Engineer: The target is a HEAT repeat domain-containing protein from Streptomyces: MSARFPEIASVEEFIRLRLSEDPAEYDRSAWASMPPSVWWQLVHEHPEMRFWAAHNRTCPPEVLAELIKDDDWRVRHRVLGRHSCPSELLEQLADDPHDAVRNTVATHSRSPRSAVARLVDDPWPVIAEAARARLANWPAP

The starting minibinder is: MSAKEFMDIIRKAAKEMPDYIPEFLENVEQFIEENYDVLSEDELAQLKSLLTSLEKAFEKHLKAKQ

Analyst: All structures and binding outcomes here are computed predictions, not measurements.

Engineer: The first round is K65E, near the end of the binder's third helix. How does it fare?

Analyst: It is strongly favored by the calculation and becomes the template, the design that later mutations build on. K65 puts a positive charge near the target's R74, whereas glutamate forms a salt bridge with it. Turning repulsion into attraction probably explains the gain. The binder's D19 also settles against target R74, and its L62 against target W52.

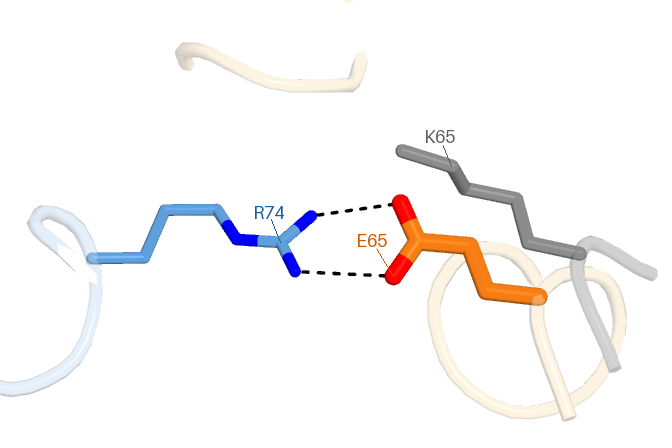
K65E beside target R74, with the old side chain gray, the new one orange and the target's residues blue. Dashes in these pictures mark polar contacts in a single prediction; some don't hold up in repeat predictions, and the text doesn't count them.

Engineer: What about L25I, in the second helix?

Analyst: The prediction is about the same, so the template keeps leucine. Here leucine only grazes the target's F51, and isoleucine only grazes its R78, so one marginal contact replaces another.

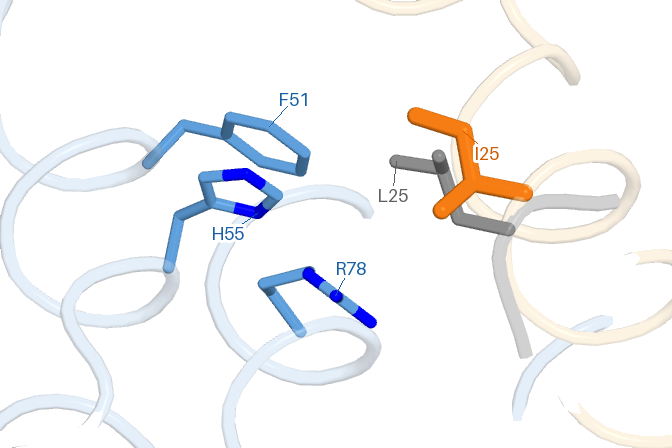
L25I with target F51, H55 and R78.

Engineer: And E23V, in that same helix?

Analyst: It is predicted to stabilize the complex and joins the template. Glutamate lies against target A100 and hydrogen-bonds to target N103, while valine rests on the target's W73 and H77. A small nonpolar side chain seems to suit those rings, enough to outweigh losing the hydrogen bond, along with the packing of binder D19 against target R74 and binder P22 against target H77.

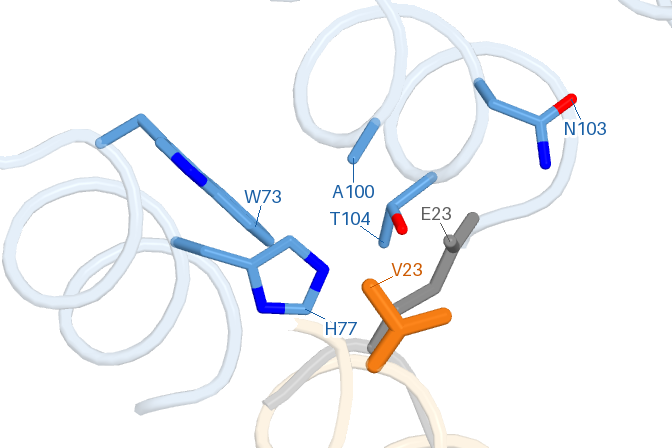
E23V with target W73, H77, A100, N103 and T104.

Engineer: What does E59P do in the third helix?

Analyst: The calculation strongly disfavors it, and E59 stays. Glutamate forms a salt bridge with the target's R18 and sits against its L19 and W52; proline has only a backbone hydrogen bond to W52. Nearby contacts shift too: binder K60 and H61 reach the target, while binder K56 loses its hydrogen bond to target S20 and binder L62 leaves W52. Proline lacks the amide hydrogen that a helix relies on, so it may distort this stretch.

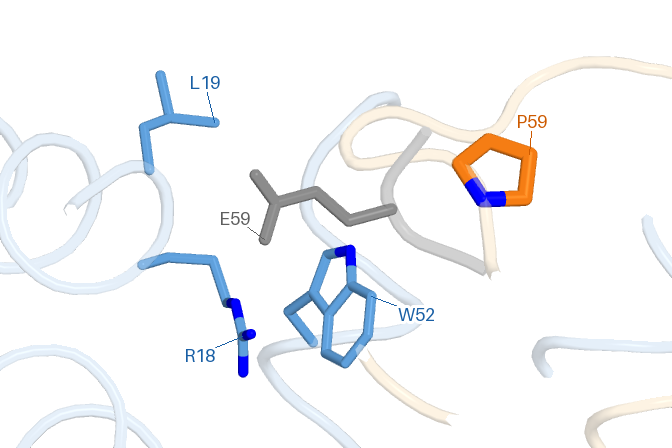
E59P with target R18, L19 and W52.

Engineer: How about P22W, early in the second helix?

Analyst: It is predicted to destabilize the complex substantially, so proline remains. P22 nestles against the target's F51 and R74, and tryptophan keeps only F51. Binder E29 also loses its salt bridges to target R57 and R82, and binder E55 its packing against target H55. The bulky ring probably cannot fit without displacing the binder.

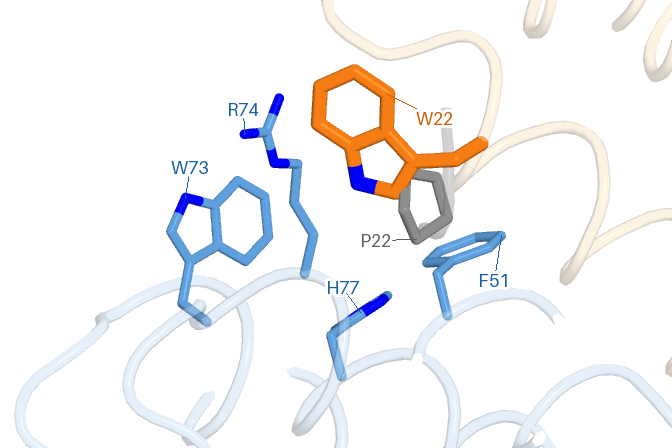
P22W with target F51, W73, R74 and H77.

Engineer: Back in the third helix, what happens with E59Q?

Analyst: It comes out about level, and the template is unchanged. Glutamine replaces the salt bridge to target R18 with a hydrogen bond and stays against target W52, though not L19. The charge appears dispensable, which suggests that proline's penalty involves more than losing it.

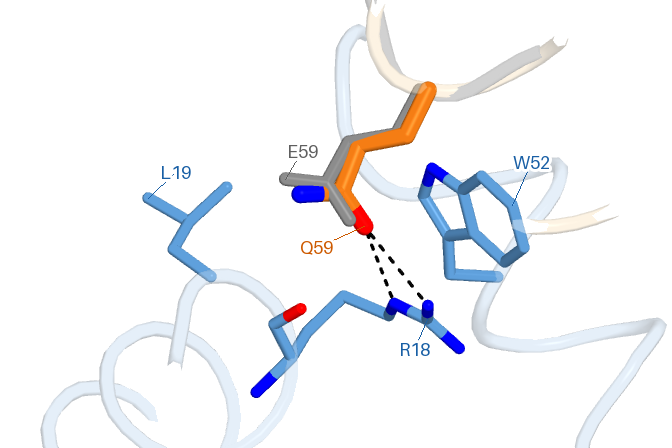
E59Q with target R18, L19 and W52.

Engineer: What is the outcome for L25W in the second helix?

Analyst: It is heavily disfavored by the calculation and is dropped. In this template leucine lies against target F51, and tryptophan extends to the target's H55 and R78 as well. Binder L62 and Q66 also gain contacts, but binder P22 leaves target R74, and binder E29 loses its salt bridges to target R78 and R82. The added bulk seems to disrupt better interactions than it makes.

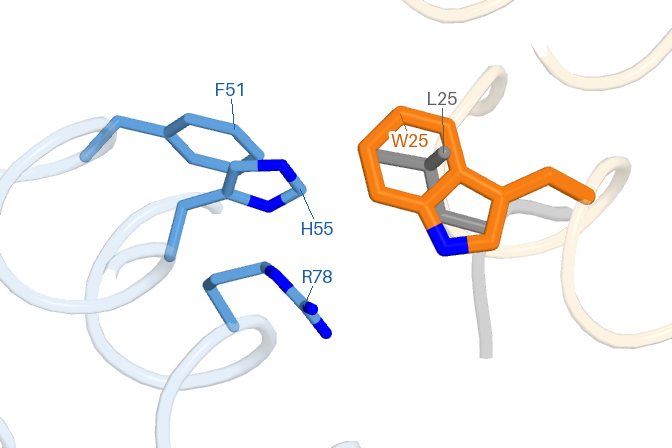
L25W with target F51, H55 and R78.

Engineer: And K63I, late in the third helix?

Analyst: The predicted effect is neutral, so lysine stays. Both side chains merely brush the target's L19, which probably leaves a hydrophobic residue little surface to bury.

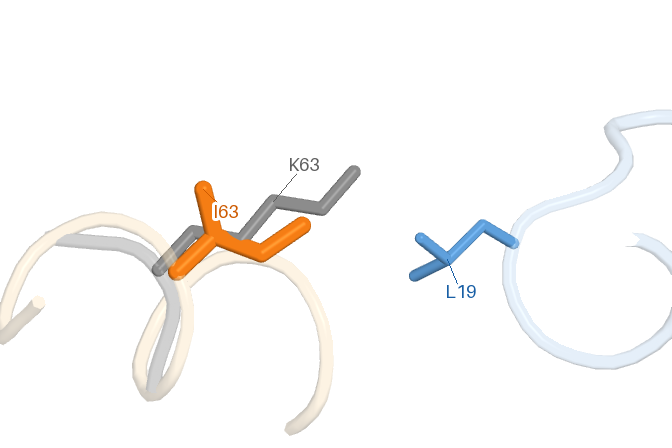
K63I with target L19.

Engineer: How does E26Y fare in the binder's second helix?

Analyst: The calculation favors it, and it enters the template. Glutamate contacts target H77 and forms a salt bridge with target R78. Tyrosine gives up that bridge but keeps H77 and spreads across the target's L80, G81, T104 and H108. Covering this largely uncharged patch with a broad ring is apparently worth more than the charge pair.

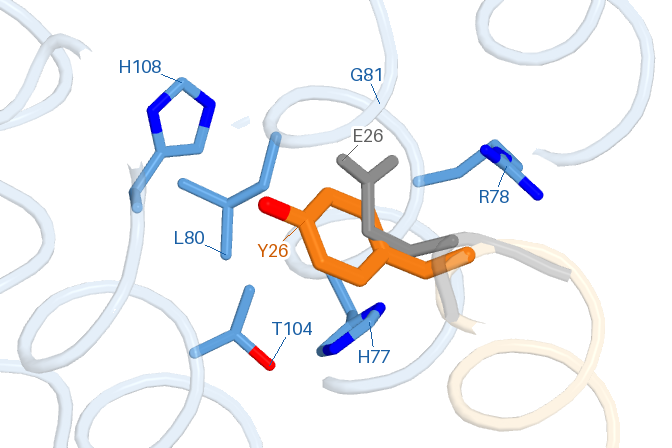
E26Y with target H77, R78, L80, G81, T104 and H108.

Engineer: What about K63T in the third helix?

Analyst: It makes no appreciable difference to the prediction and is not kept. Lysine's faint contact with target L19 gives way to no consistent contact at all. Together with K63I, this suggests a peripheral position.

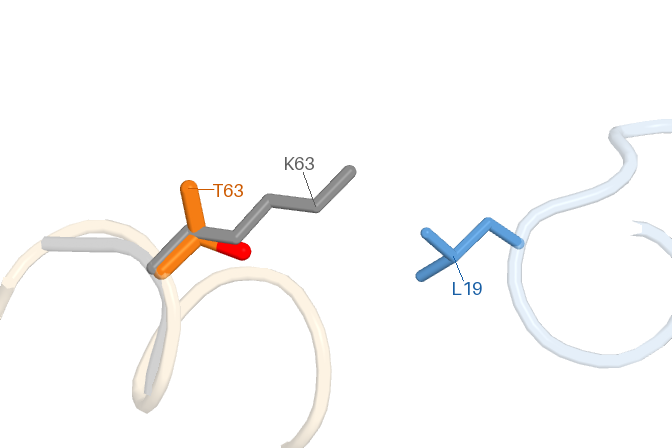
K63T with target L19.

Engineer: E29D shortens an acidic side chain in the second helix. What follows?

Analyst: Predicted stability is much the same, and the template retains E29. Glutamate forms salt bridges with the target's R57, R78 and R82, while aspartate keeps R57 and R78. A negative charge near this arginine cluster may matter more than its exact reach.

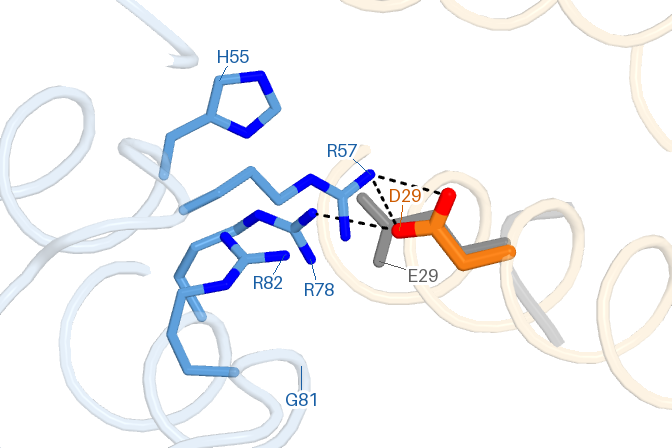
E29D with target H55, R57, R78, G81 and R82.

Engineer: And E55R, in the third helix?

Analyst: That mutation is predicted to destabilize the complex and is set aside. Arginine still lies against the target's W52 and H55, but loses glutamate's salt bridge to target R18 and hydrogen bond to H55. Binder E29 also parts from target R82, and binder K56 from the backbone of target S20. A long, positive side chain near R18 is a plausible cause.

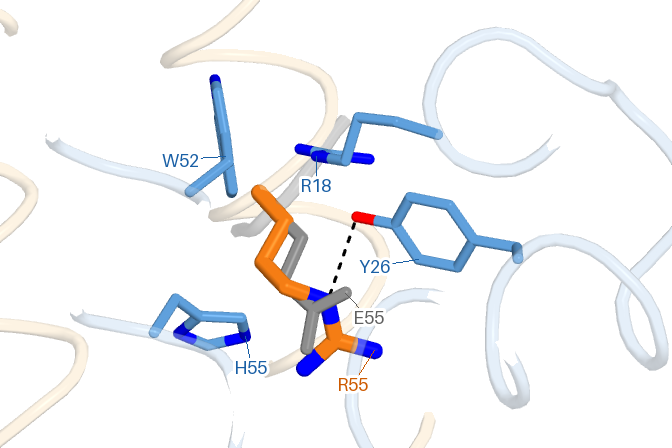
E55R with target R18, Y26, W52 and H55.

Engineer: What does E55L do at that position?

Analyst: It is neither favored nor disfavored, so glutamate stays. Leucine also gives up the salt bridge and hydrogen bond while remaining against target W52 and H55, and binder K56 again loses target S20. Those losses alone therefore seem unlikely to explain arginine's penalty. Its charge or size may be responsible, or leucine may compensate through nonpolar contact with the rings.

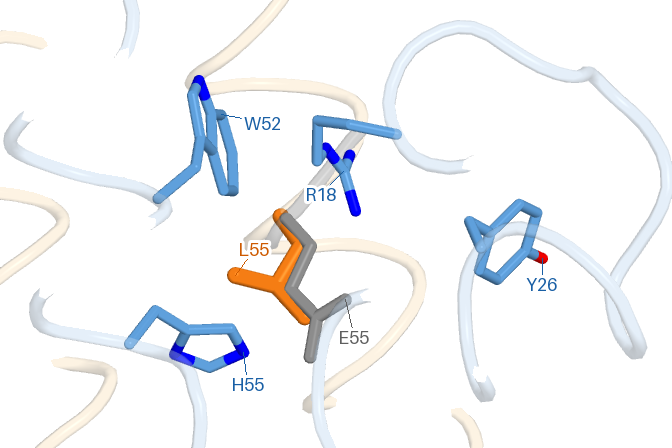
E55L with target R18, Y26, W52 and H55.

Engineer: How does E59Q fare now that the template carries E26Y?

Analyst: Again the prediction hardly moves, and E59 is retained. As before, the salt bridge to target R18 becomes a hydrogen bond, contact with target L19 goes, and contact with target W52 persists.

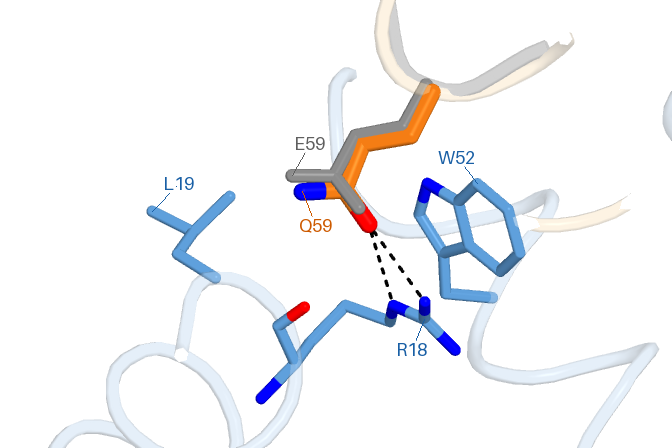
E59Q with target R18, L19 and W52.

Engineer: What about Y20F, in the loop before the second helix?

Analyst: The calculation treats it as about equal, leaving tyrosine in place. Phenylalanine keeps the ring against the target's W73 and H98 but loses its A100. The hydroxyl appears to contribute little.

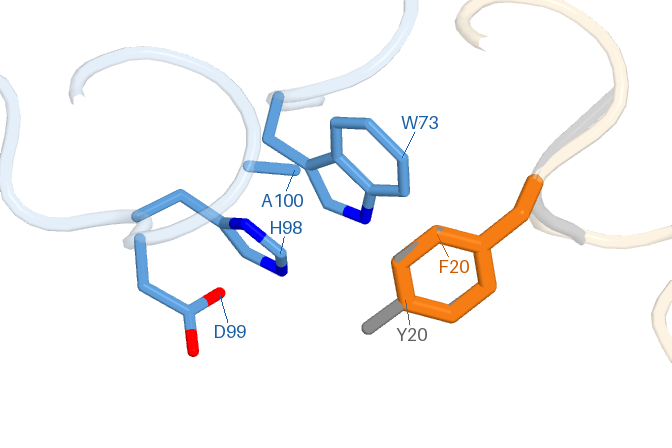
Y20F with target W73, H98, D99 and A100.

Engineer: And L25I in the second helix of the present template?

Analyst: It is once more neutral in the calculation and is not adopted. Leucine's contact with target F51 becomes glancing contact with the target's F51, H55 and R78, and binder E55 loses its salt bridge to target R18. This position seems to tolerate a side chain of similar size much better than tryptophan.

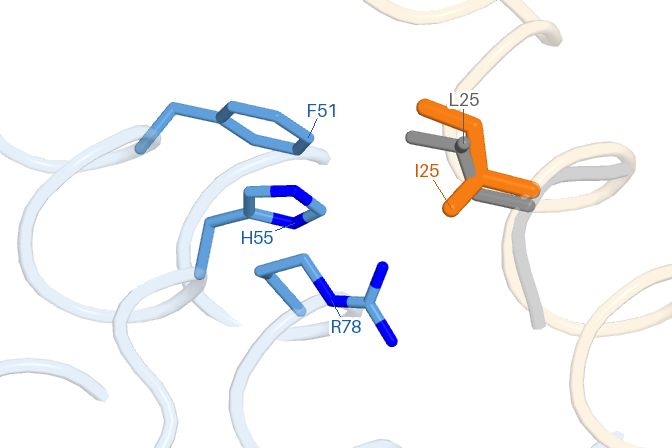
L25I with target F51, H55 and R78.

Engineer: What does V23I do, also in the second helix?

Analyst: Predicted binding is essentially unchanged, so valine stays. Isoleucine keeps the target's W73 and H77 and adds its A100, while binder Y20 loses target H98. The gain and loss may offset each other.

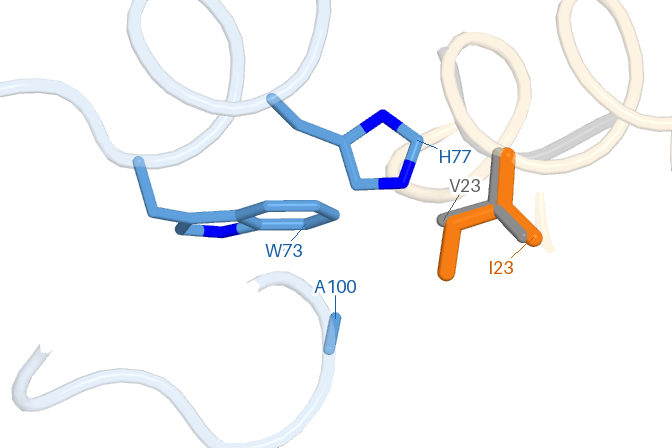
V23I with target W73, H77 and A100.

Engineer: Which design comes out best overall?

Analyst: The template carrying E23V/E26Y/K65E, which the calculation strongly favors over the start and models with a confident interface. Its sequence is: MSAKEFMDIIRKAAKEMPDYIPVFLYNVEQFIEENYDVLSEDELAQLKSLLTSLEKAFEKHLKAEQ

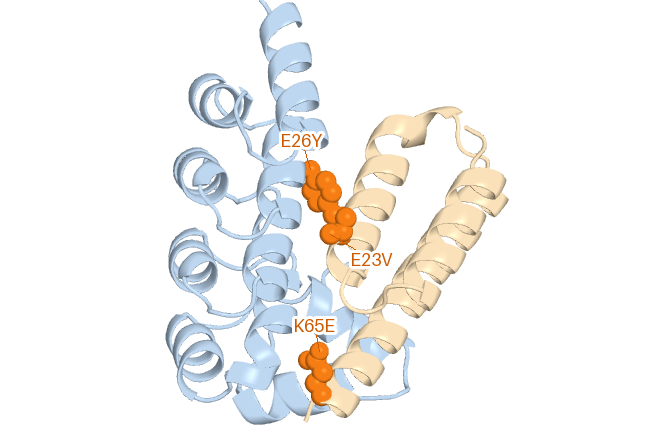
The final complex, with the target pale blue, the binder pale orange and the side chains of E23V/E26Y/K65E as orange spheres.

Engineer: So what does this target want from a binder?

Analyst: The predictions favor acidic side chains facing its arginines, and nonpolar ones of suitable size against its rings. Binder D19 and E65 pair with target R74, and either glutamate or aspartate at binder position 29 suits the cluster around target R57 and R78. Binder E55 and E59 pair with target R18, although leucine at 55 or glutamine at 59 does about as well.

For packing, they favor valine or isoleucine at binder position 23 against target W73 and H77, and tyrosine at 26 across the patch around target L80 and T104. Tyrosine or phenylalanine serves at binder position 20. Around target F51 and W52, the modelled interface includes binder P22, L25, F58 and L62, though no mutation tests the last two. Binder position 63 appears to matter little.

The predictions argue against positive side chains at binder positions 55 and 65, tryptophan at 22 or 25, and proline within the helix at 59.